# Nanobody design against an Actinomycetota protein

The target is an unannotated protein from an Actinomycetota bacterium, possibly a single domain of it.

Target sequence: MRFGCDGRDAATIYFDLHQRTLRHELYFLPAPEDQARKAELAIWVLQRNHDLYGTRFSMGPEGDIYLTGRLALEHLTVGELDRIIGVLYEVVERWFGAAVKIAYGPRT

Starting nanobody (numbered sequentially, not by an antibody scheme): QVQLQESGGGLVQPGGSLRLSCTASESLSSIYVVGWYRQISGKERELVARIFIDDGATDYSDSVKGRFTITRDNTKNTVYLQMNSLKRGDTAVYYCNALGLRGILPLNIWGQGTQVTVSS

Predicted structure:
Amino acid sequence: MRFGCDGRDAATIYFDLHQRTLRHELYFLPAPEDQARKAELAIWVLQRNHDLYGTRFSMGPEGDIYLTGRLALEHLTVGELDRIIGVLYEVVERWFGAAVKIAYGPRT
Amino acid sequence: QVQLQESGGGLVQPGGSLRLSCTASESLSSIYVVGWYRQISGKERELVARIFIDDGATDYSDSVKGRFTITRDNTKNTVYLQMNSLKRGDTAVYYCNALGLRGILPLNIWGQGTQVTVSS
């Protein structure tokens, strides 16, 4: 089962029921074209994950970056769902611009 | 919902010029970077040029450097691609792409494309 926060648009937070968990996924950033840039971005998001709570950066099979996580259904409450959404917004607000510069910034 | 509208494609002779426009349905203030990509028939989509909306920094593929110029007009929510000294190898569908935020949700938005054909 999958729920989106917005219909046909470019940005949606998806919630998905799987194996007694609620999985969330937010598309964050497309893979850059350059392999060295992909590697740099991958390392950078891993370093951000060290201090994240409630979500994490994940890389899809083509290199696109997502924010994902899982919550056991026995712990699911309206308050916990609201906190997950809030963390996603905080991470995007704090880190999206920096990630864009790493992935696509001009060469010096 | 942000949408991108491309325009300015068409038929042109080798050596000619065209200017492509990419107009956003909303202010560019929420957009971080706009890029022009092209798809030559039978090939994968490739980057042509990119511009950062905040500081105007640009980047170009090697195949177009010195011939193409990307610019922005934030008052018209528009990014332009000036294409000079066009070659038959520039024939492609050209797509505009924007990366930004709607509120604080990431956006990856593509236009529908505009055909550029260089032929005599």

All structures and binding outcomes here are computer predictions, not measurements.

## Candidate 1

In predicted binding, Asp54→Trp with Leu107→Ile is neither a gain nor a loss relative to the starting design, our first reference. In CDR2, Trp54 trades a salt bridge to target Lys101 for packing on Gly97 and Lys101, and binder Asp55 loses its bridge too. The packing may offset the lost charge pairs. CDR3 position 107 stays peripheral.

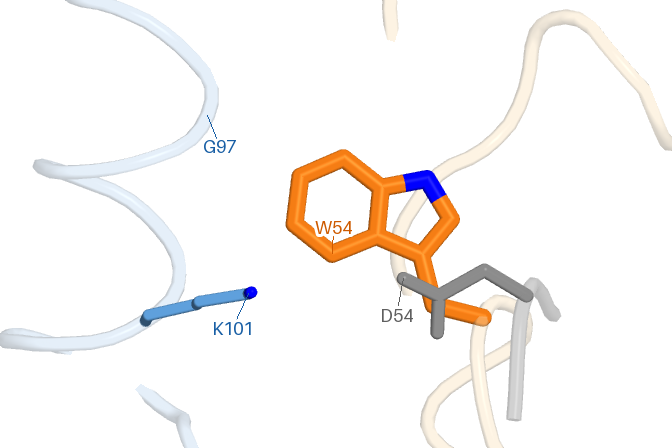
Asp54→Trp beside target Gly97 and Lys101, with the old side chain gray, the new one orange and target residues blue. Dashes in these pictures mark polar contacts in a single prediction; the description keeps to bonds found in a majority of the models.

## Candidate 2

If Leu99→Arg and Leu107→Glu are introduced in CDR3, the predicted verdict is severe impairment. No reliable pose emerges. Leu99 ordinarily rests on target Pro30 and Tyr104, where a charge may be unwelcome, but Glu107 could also contribute.

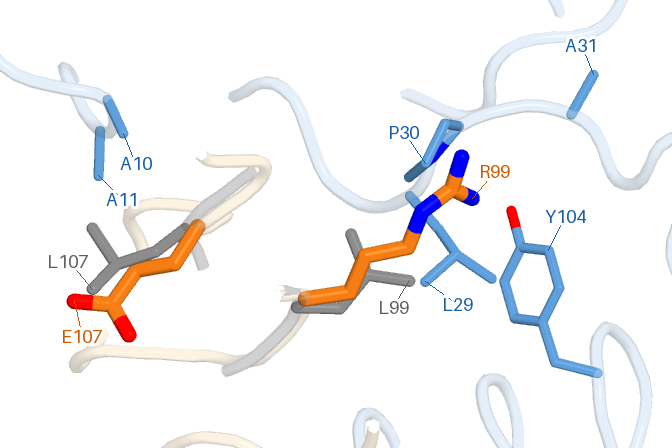
Leu99→Arg and Leu107→Glu overlaid on the reference pose, near target Ala10, Ala11, Pro30 and Tyr104.

## Candidate 3

The Pro106→Ala mutant should bind more avidly than the reference, according to the prediction, and replaces it. This CDR3 proline lies against target Leu26, Phe28, Val92 and Phe96, whereas alanine meets Tyr27 in a shifted pose. Binder Asp59 gains a salt bridge to target Arg37, although binder Arg50 also approaches that positive charge. Removing the rigid ring plausibly lets the loop settle differently.

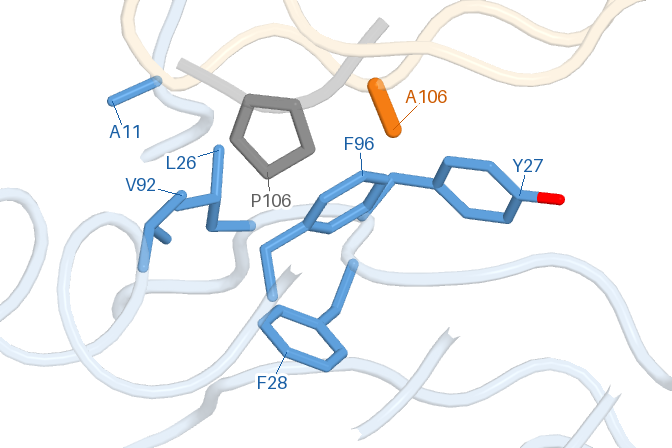
Pro106→Ala with target Leu26, Tyr27, Phe28, Val92 and Phe96.

## Candidate 4

Carrying Leu105→Ser and Asn108→Val, the binder is improved in predicted binding and becomes the reference. Leu105 sits against target Asp9, a poor partner for a hydrocarbon. Serine instead touches Thr12 and hydrogen-bonds to the backbone of target Tyr27, while Val108 keeps the contact with target Pro30.

Binder Ala106 also gains a backbone hydrogen bond to Tyr27, and binder Ile104 reaches target Leu88. CDR3 appears better fastened to the target strand, though neither mutation can be credited separately.

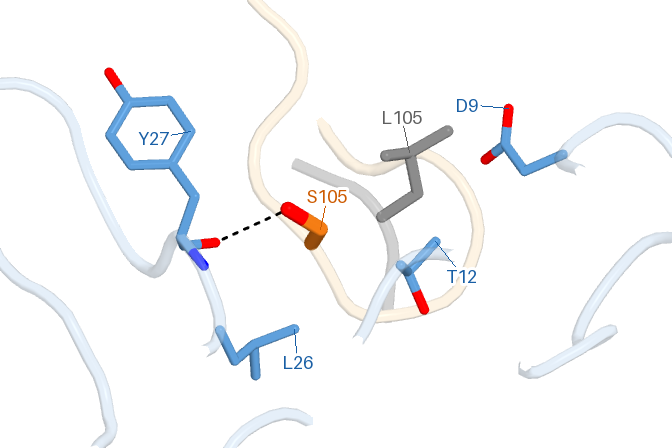
Leu105→Ser with target Asp9, Thr12, Leu26 and Tyr27.

## Candidate 5

Against the target, the variant with Asp55→Trp and Arg102→Pro is predicted to perform far worse than the reference. It has no trustworthy pose. Tryptophan cannot reproduce the salt bridge from Asp55 to target Lys101. Arg102 only grazes target Asp9 and Thr12, so any harm from proline more likely comes from constraining the CDR3 backbone.

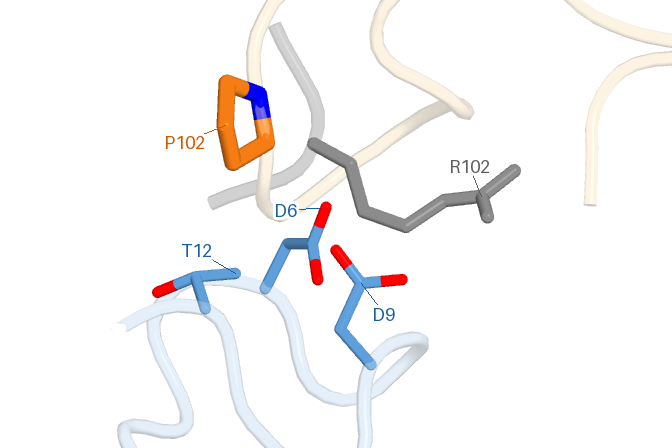
Arg102→Pro overlaid on the reference pose, near target Asp6, Asp9 and Thr12.

## Candidate 6

It would seem that Phe52→Leu with Ala106→Pro leaves predicted affinity where it was, so the reference stays. In CDR2, the smaller Leu52 keeps target Lys101 and Gly105 but releases Val100 and Tyr104, which binder Tyr32 and Val33 respectively pick up. Proline has no amide hydrogen to donate, and both hydrogen bonds to target Tyr27 disappear. Gains and losses may cancel.

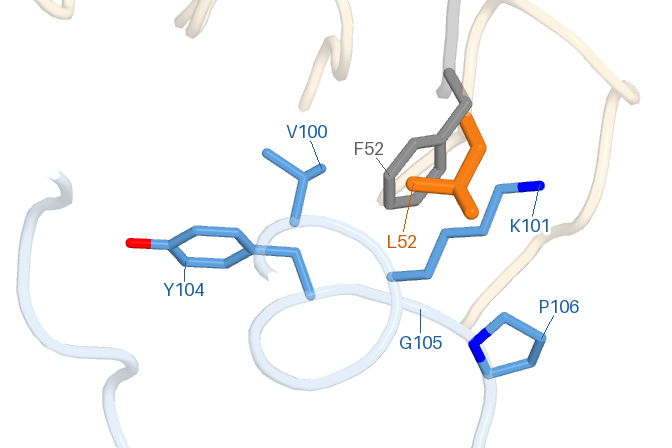
Phe52→Leu with target Val100, Lys101, Tyr104, Gly105 and Pro106.

## Candidate 7

For predicted binding, Arg50→Glu with Thr58→Ala in CDR2 is a large step backward. The complex cannot be placed with confidence. Arg50 lies on target Tyr104 and, in the starting design, pairs with target Glu33, which a glutamate could repel. Thr58 merely brushes target Pro106, making the charge reversal the likelier cause.

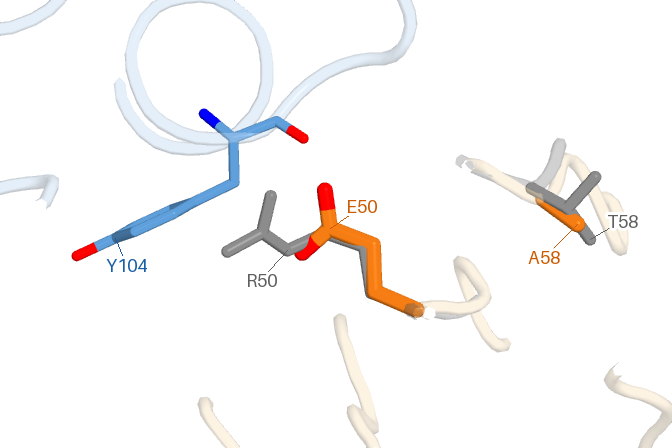
Arg50→Glu and Thr58→Ala overlaid on the reference pose, with target Tyr104.

## Candidate 8

With Tyr32→Phe and Ile104→Leu, the computed verdict is impaired binding. In CDR1, Phe32 keeps target Phe96 but loses Gly97. In CDR3, Leu104 meets the same hydrophobic residues as isoleucine: target Ile13, Leu26, Leu88, Tyr89 and Val92. The missing hydroxyl or the altered branching could matter, but the contacts do not settle which.

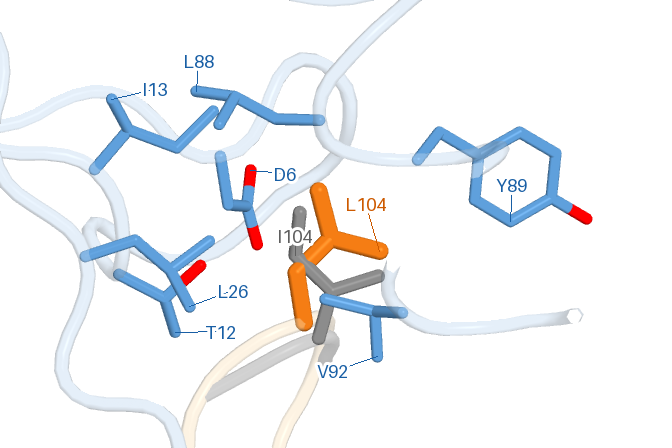
Ile104→Leu among target Ile13, Leu26, Leu88, Tyr89 and Val92.

## Candidate 9

The mutant combining Ile104→Trp and Val108→Tyr is expected to bind less avidly than the reference. Trp104 retains target Ile13 and Tyr89 and reaches Ile85, but gives up Leu26, Leu88 and Val92, suggesting that the indole is too bulky to sit where isoleucine does. Tyr108 still touches target Pro30, and its share of the loss is unknown.

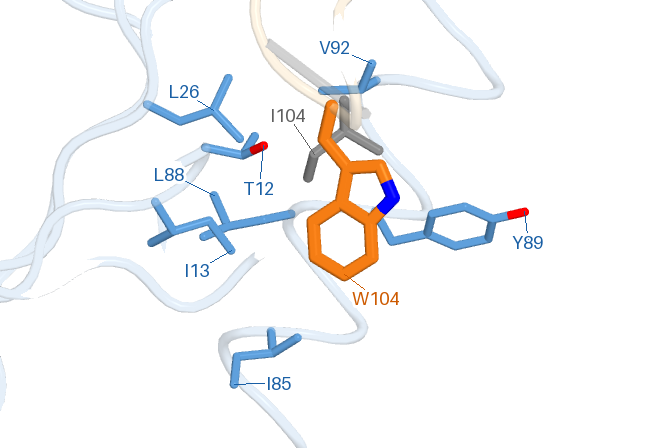
Ile104→Trp with target Ile13, Leu26, Ile85, Leu88, Tyr89 and Val92.

## Candidate 10

Carrying Arg102→Gly and Gly103→Pro, the binder is heavily impaired in modelled binding. Neither CDR3 position makes much contact before or after, yet their neighbours suffer. Binder Ile104 loses target Val92, and binder Ser105 loses target Thr12 and its hydrogen bond to Tyr27. Moving the flexible glycine and inserting a rigid proline probably distorts the turn that positions them.

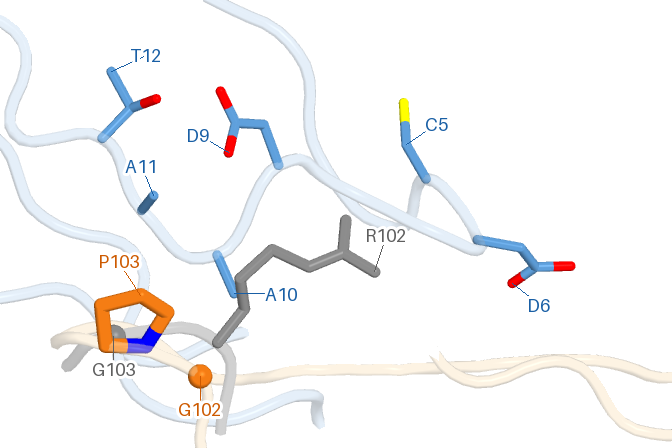
Arg102→Gly and Gly103→Pro near target Asp6, Asp9, Ala11 and Thr12.

## Candidate 11

The variant with Phe52→Leu and Gly100→Leu performs better than the reference in the prediction, and both mutations are carried forward. Leu52 releases target Val100 but holds Lys101, Tyr104 and Gly105. Binder Val33 gains target Tyr104, and binder Leu99 gains target Phe96. Leu100 makes no lasting contact, so any benefit from it is presumably indirect, perhaps through the shape of CDR3. Neither mutation is tested alone.

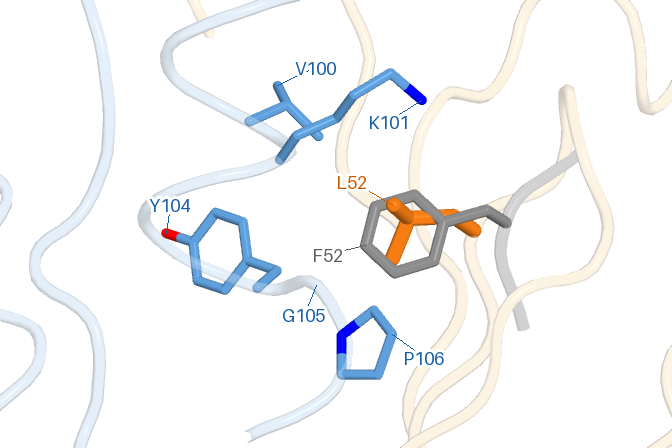
Phe52→Leu beside target Val100, Lys101, Tyr104 and Gly105.

## Candidate 12

Asp55→Gln with Ala106→Phe appears to leave predicted affinity lower. Gln55 still touches target Lys101 but cannot form a salt bridge. Phe106 spreads over target Tyr27 through Pro30 and onto Phe96, yet both hydrogen bonds to Tyr27 vanish, as does the contact of binder Val108 with Pro30. The ring may pry the loop off the strand, though the lost charge could matter too.

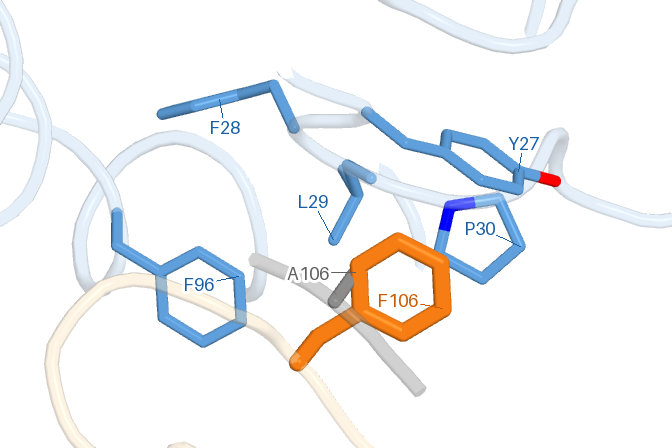
Ala106→Phe with target Tyr27, Phe28, Leu29, Pro30 and Phe96.

## Candidate 13

In terms of predicted binding, Leu101→Val with Gly103→Ser is a step backward from the reference. Leu101 in CDR3 spans target Val92 and Phe96, while the shorter valine reaches only Phe96. Ser103 adds a contact with target Asp9 but may restrict a turn that suits glycine.

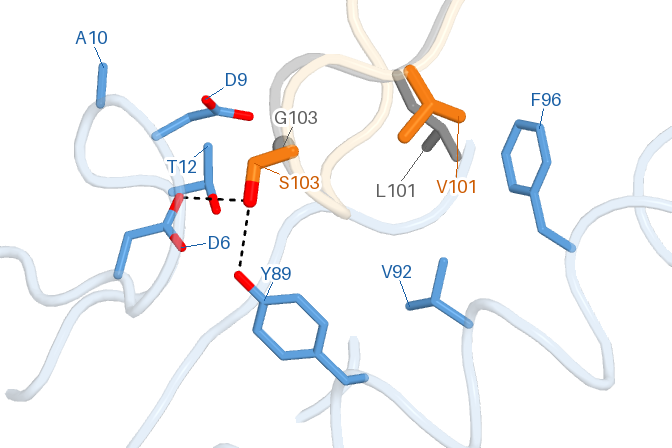
Leu101→Val and Gly103→Ser with target Asp9, Thr12, Val92 and Phe96.

## Candidate 14

If Arg102→Thr is introduced, the forecast for binding is no change, and the reference stands. Both side chains only skim target Asp9 and Thr12. Arginine thus seems dispensable here, which suggests that candidates 5 and 10 suffer from backbone changes or the accompanying mutations.

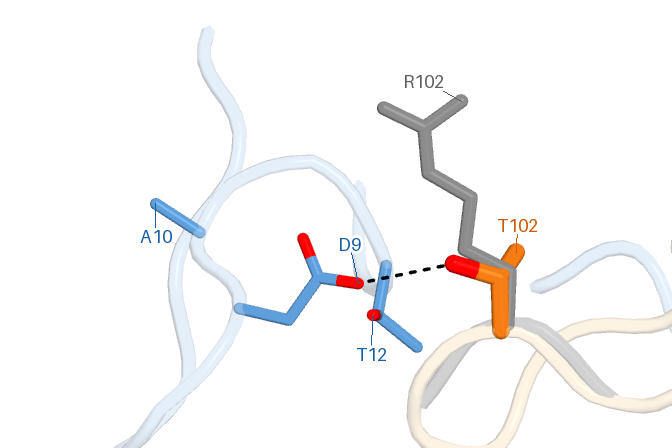
Arg102→Thr near target Asp9, Ala10 and Thr12.

## Candidate 15

The Ala57→Leu mutant is predicted to bind much as the reference does and is not kept. Either CDR2 side chain rests on target Pro106, so the added bulk finds no new partner. Binder Asp54 loses its salt bridge to target Lys101 at no evident net cost.

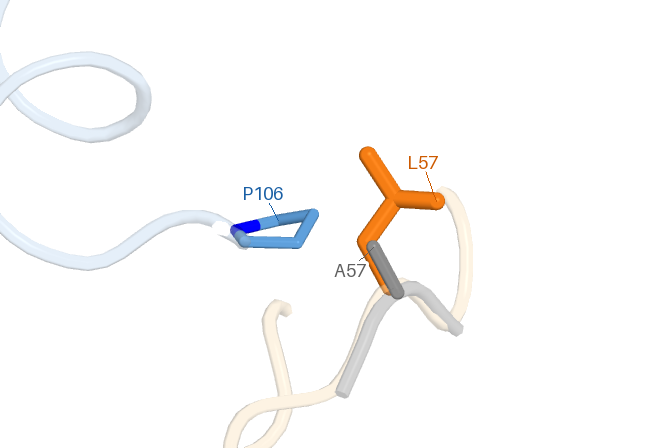
Ala57→Leu beside target Pro106.

## Candidate 16

Carrying Thr58→Ala, the binder is essentially unchanged in computed binding, and the reference is retained. The faint contact with target Pro106 disappears, and binder Leu52 slips off target Lys101. This tolerance, although on a later reference, points to Arg50→Glu as the main problem in candidate 7.

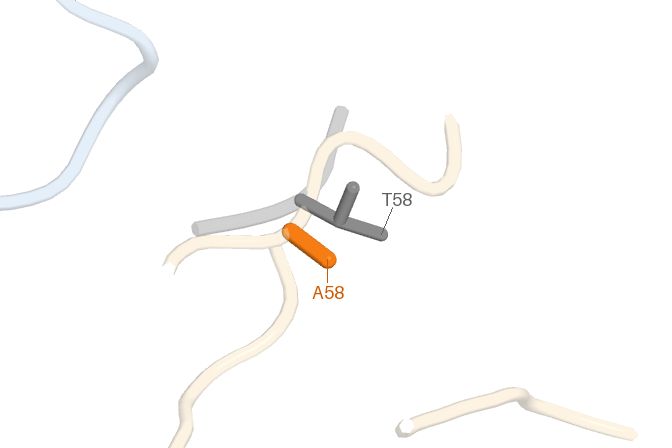
Thr58→Ala, with no target residue close enough to be drawn.

## What this target wants from a binder

The best design is candidate 11, which carries Phe52→Leu, Gly100→Leu, Leu105→Ser, Pro106→Ala and Asn108→Val. It is predicted to bind far better than the start, with a confidently modelled interface.

Final sequence: QVQLQESGGGLVQPGGSLRLSCTASESLSSIYVVGWYRQISGKERELVARILIDDGATDYSDSVKGRFTITRDNTKNTVYLQMNSLKRGDTAVYYCNALLLRGISALVIWGQGTQVTVSS

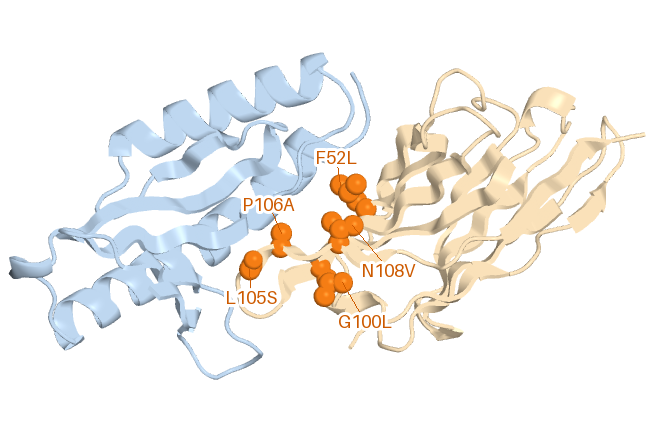
The final complex, with the target pale blue, the binder pale orange and side chains that differ from the start as orange spheres.

The predictions favor an aliphatic CDR3 core: Ile104 in the target's hydrophobic patch around Leu26, Leu88 and Val92, Leu101 across target Val92 and Phe96, and Leu99 against target Pro30, Phe96 and Tyr104. Small residues, Ser105 and Ala106, hydrogen-bond to the backbone of target Tyr27, while Val108 covers Pro30.

Outside CDR3, they favor keeping Tyr32 on target Phe96, Leu52 on target Tyr104, and Arg50 and framework Tyr37 facing target Glu33. Binder Asp59 pairs with target Arg37, and Asp54 and Asp55 with target Lys101, although the Asp54 bridge appears expendable. Binder positions 57, 58 and 102 tolerate some change.

The predictions disfavor charge reversal at binder position 50, a charge at 99, a shorter side chain at 101, proline at 102 or 103, and large aromatics at 104 or 106. These warnings rest on paired mutations, so each remains an inference.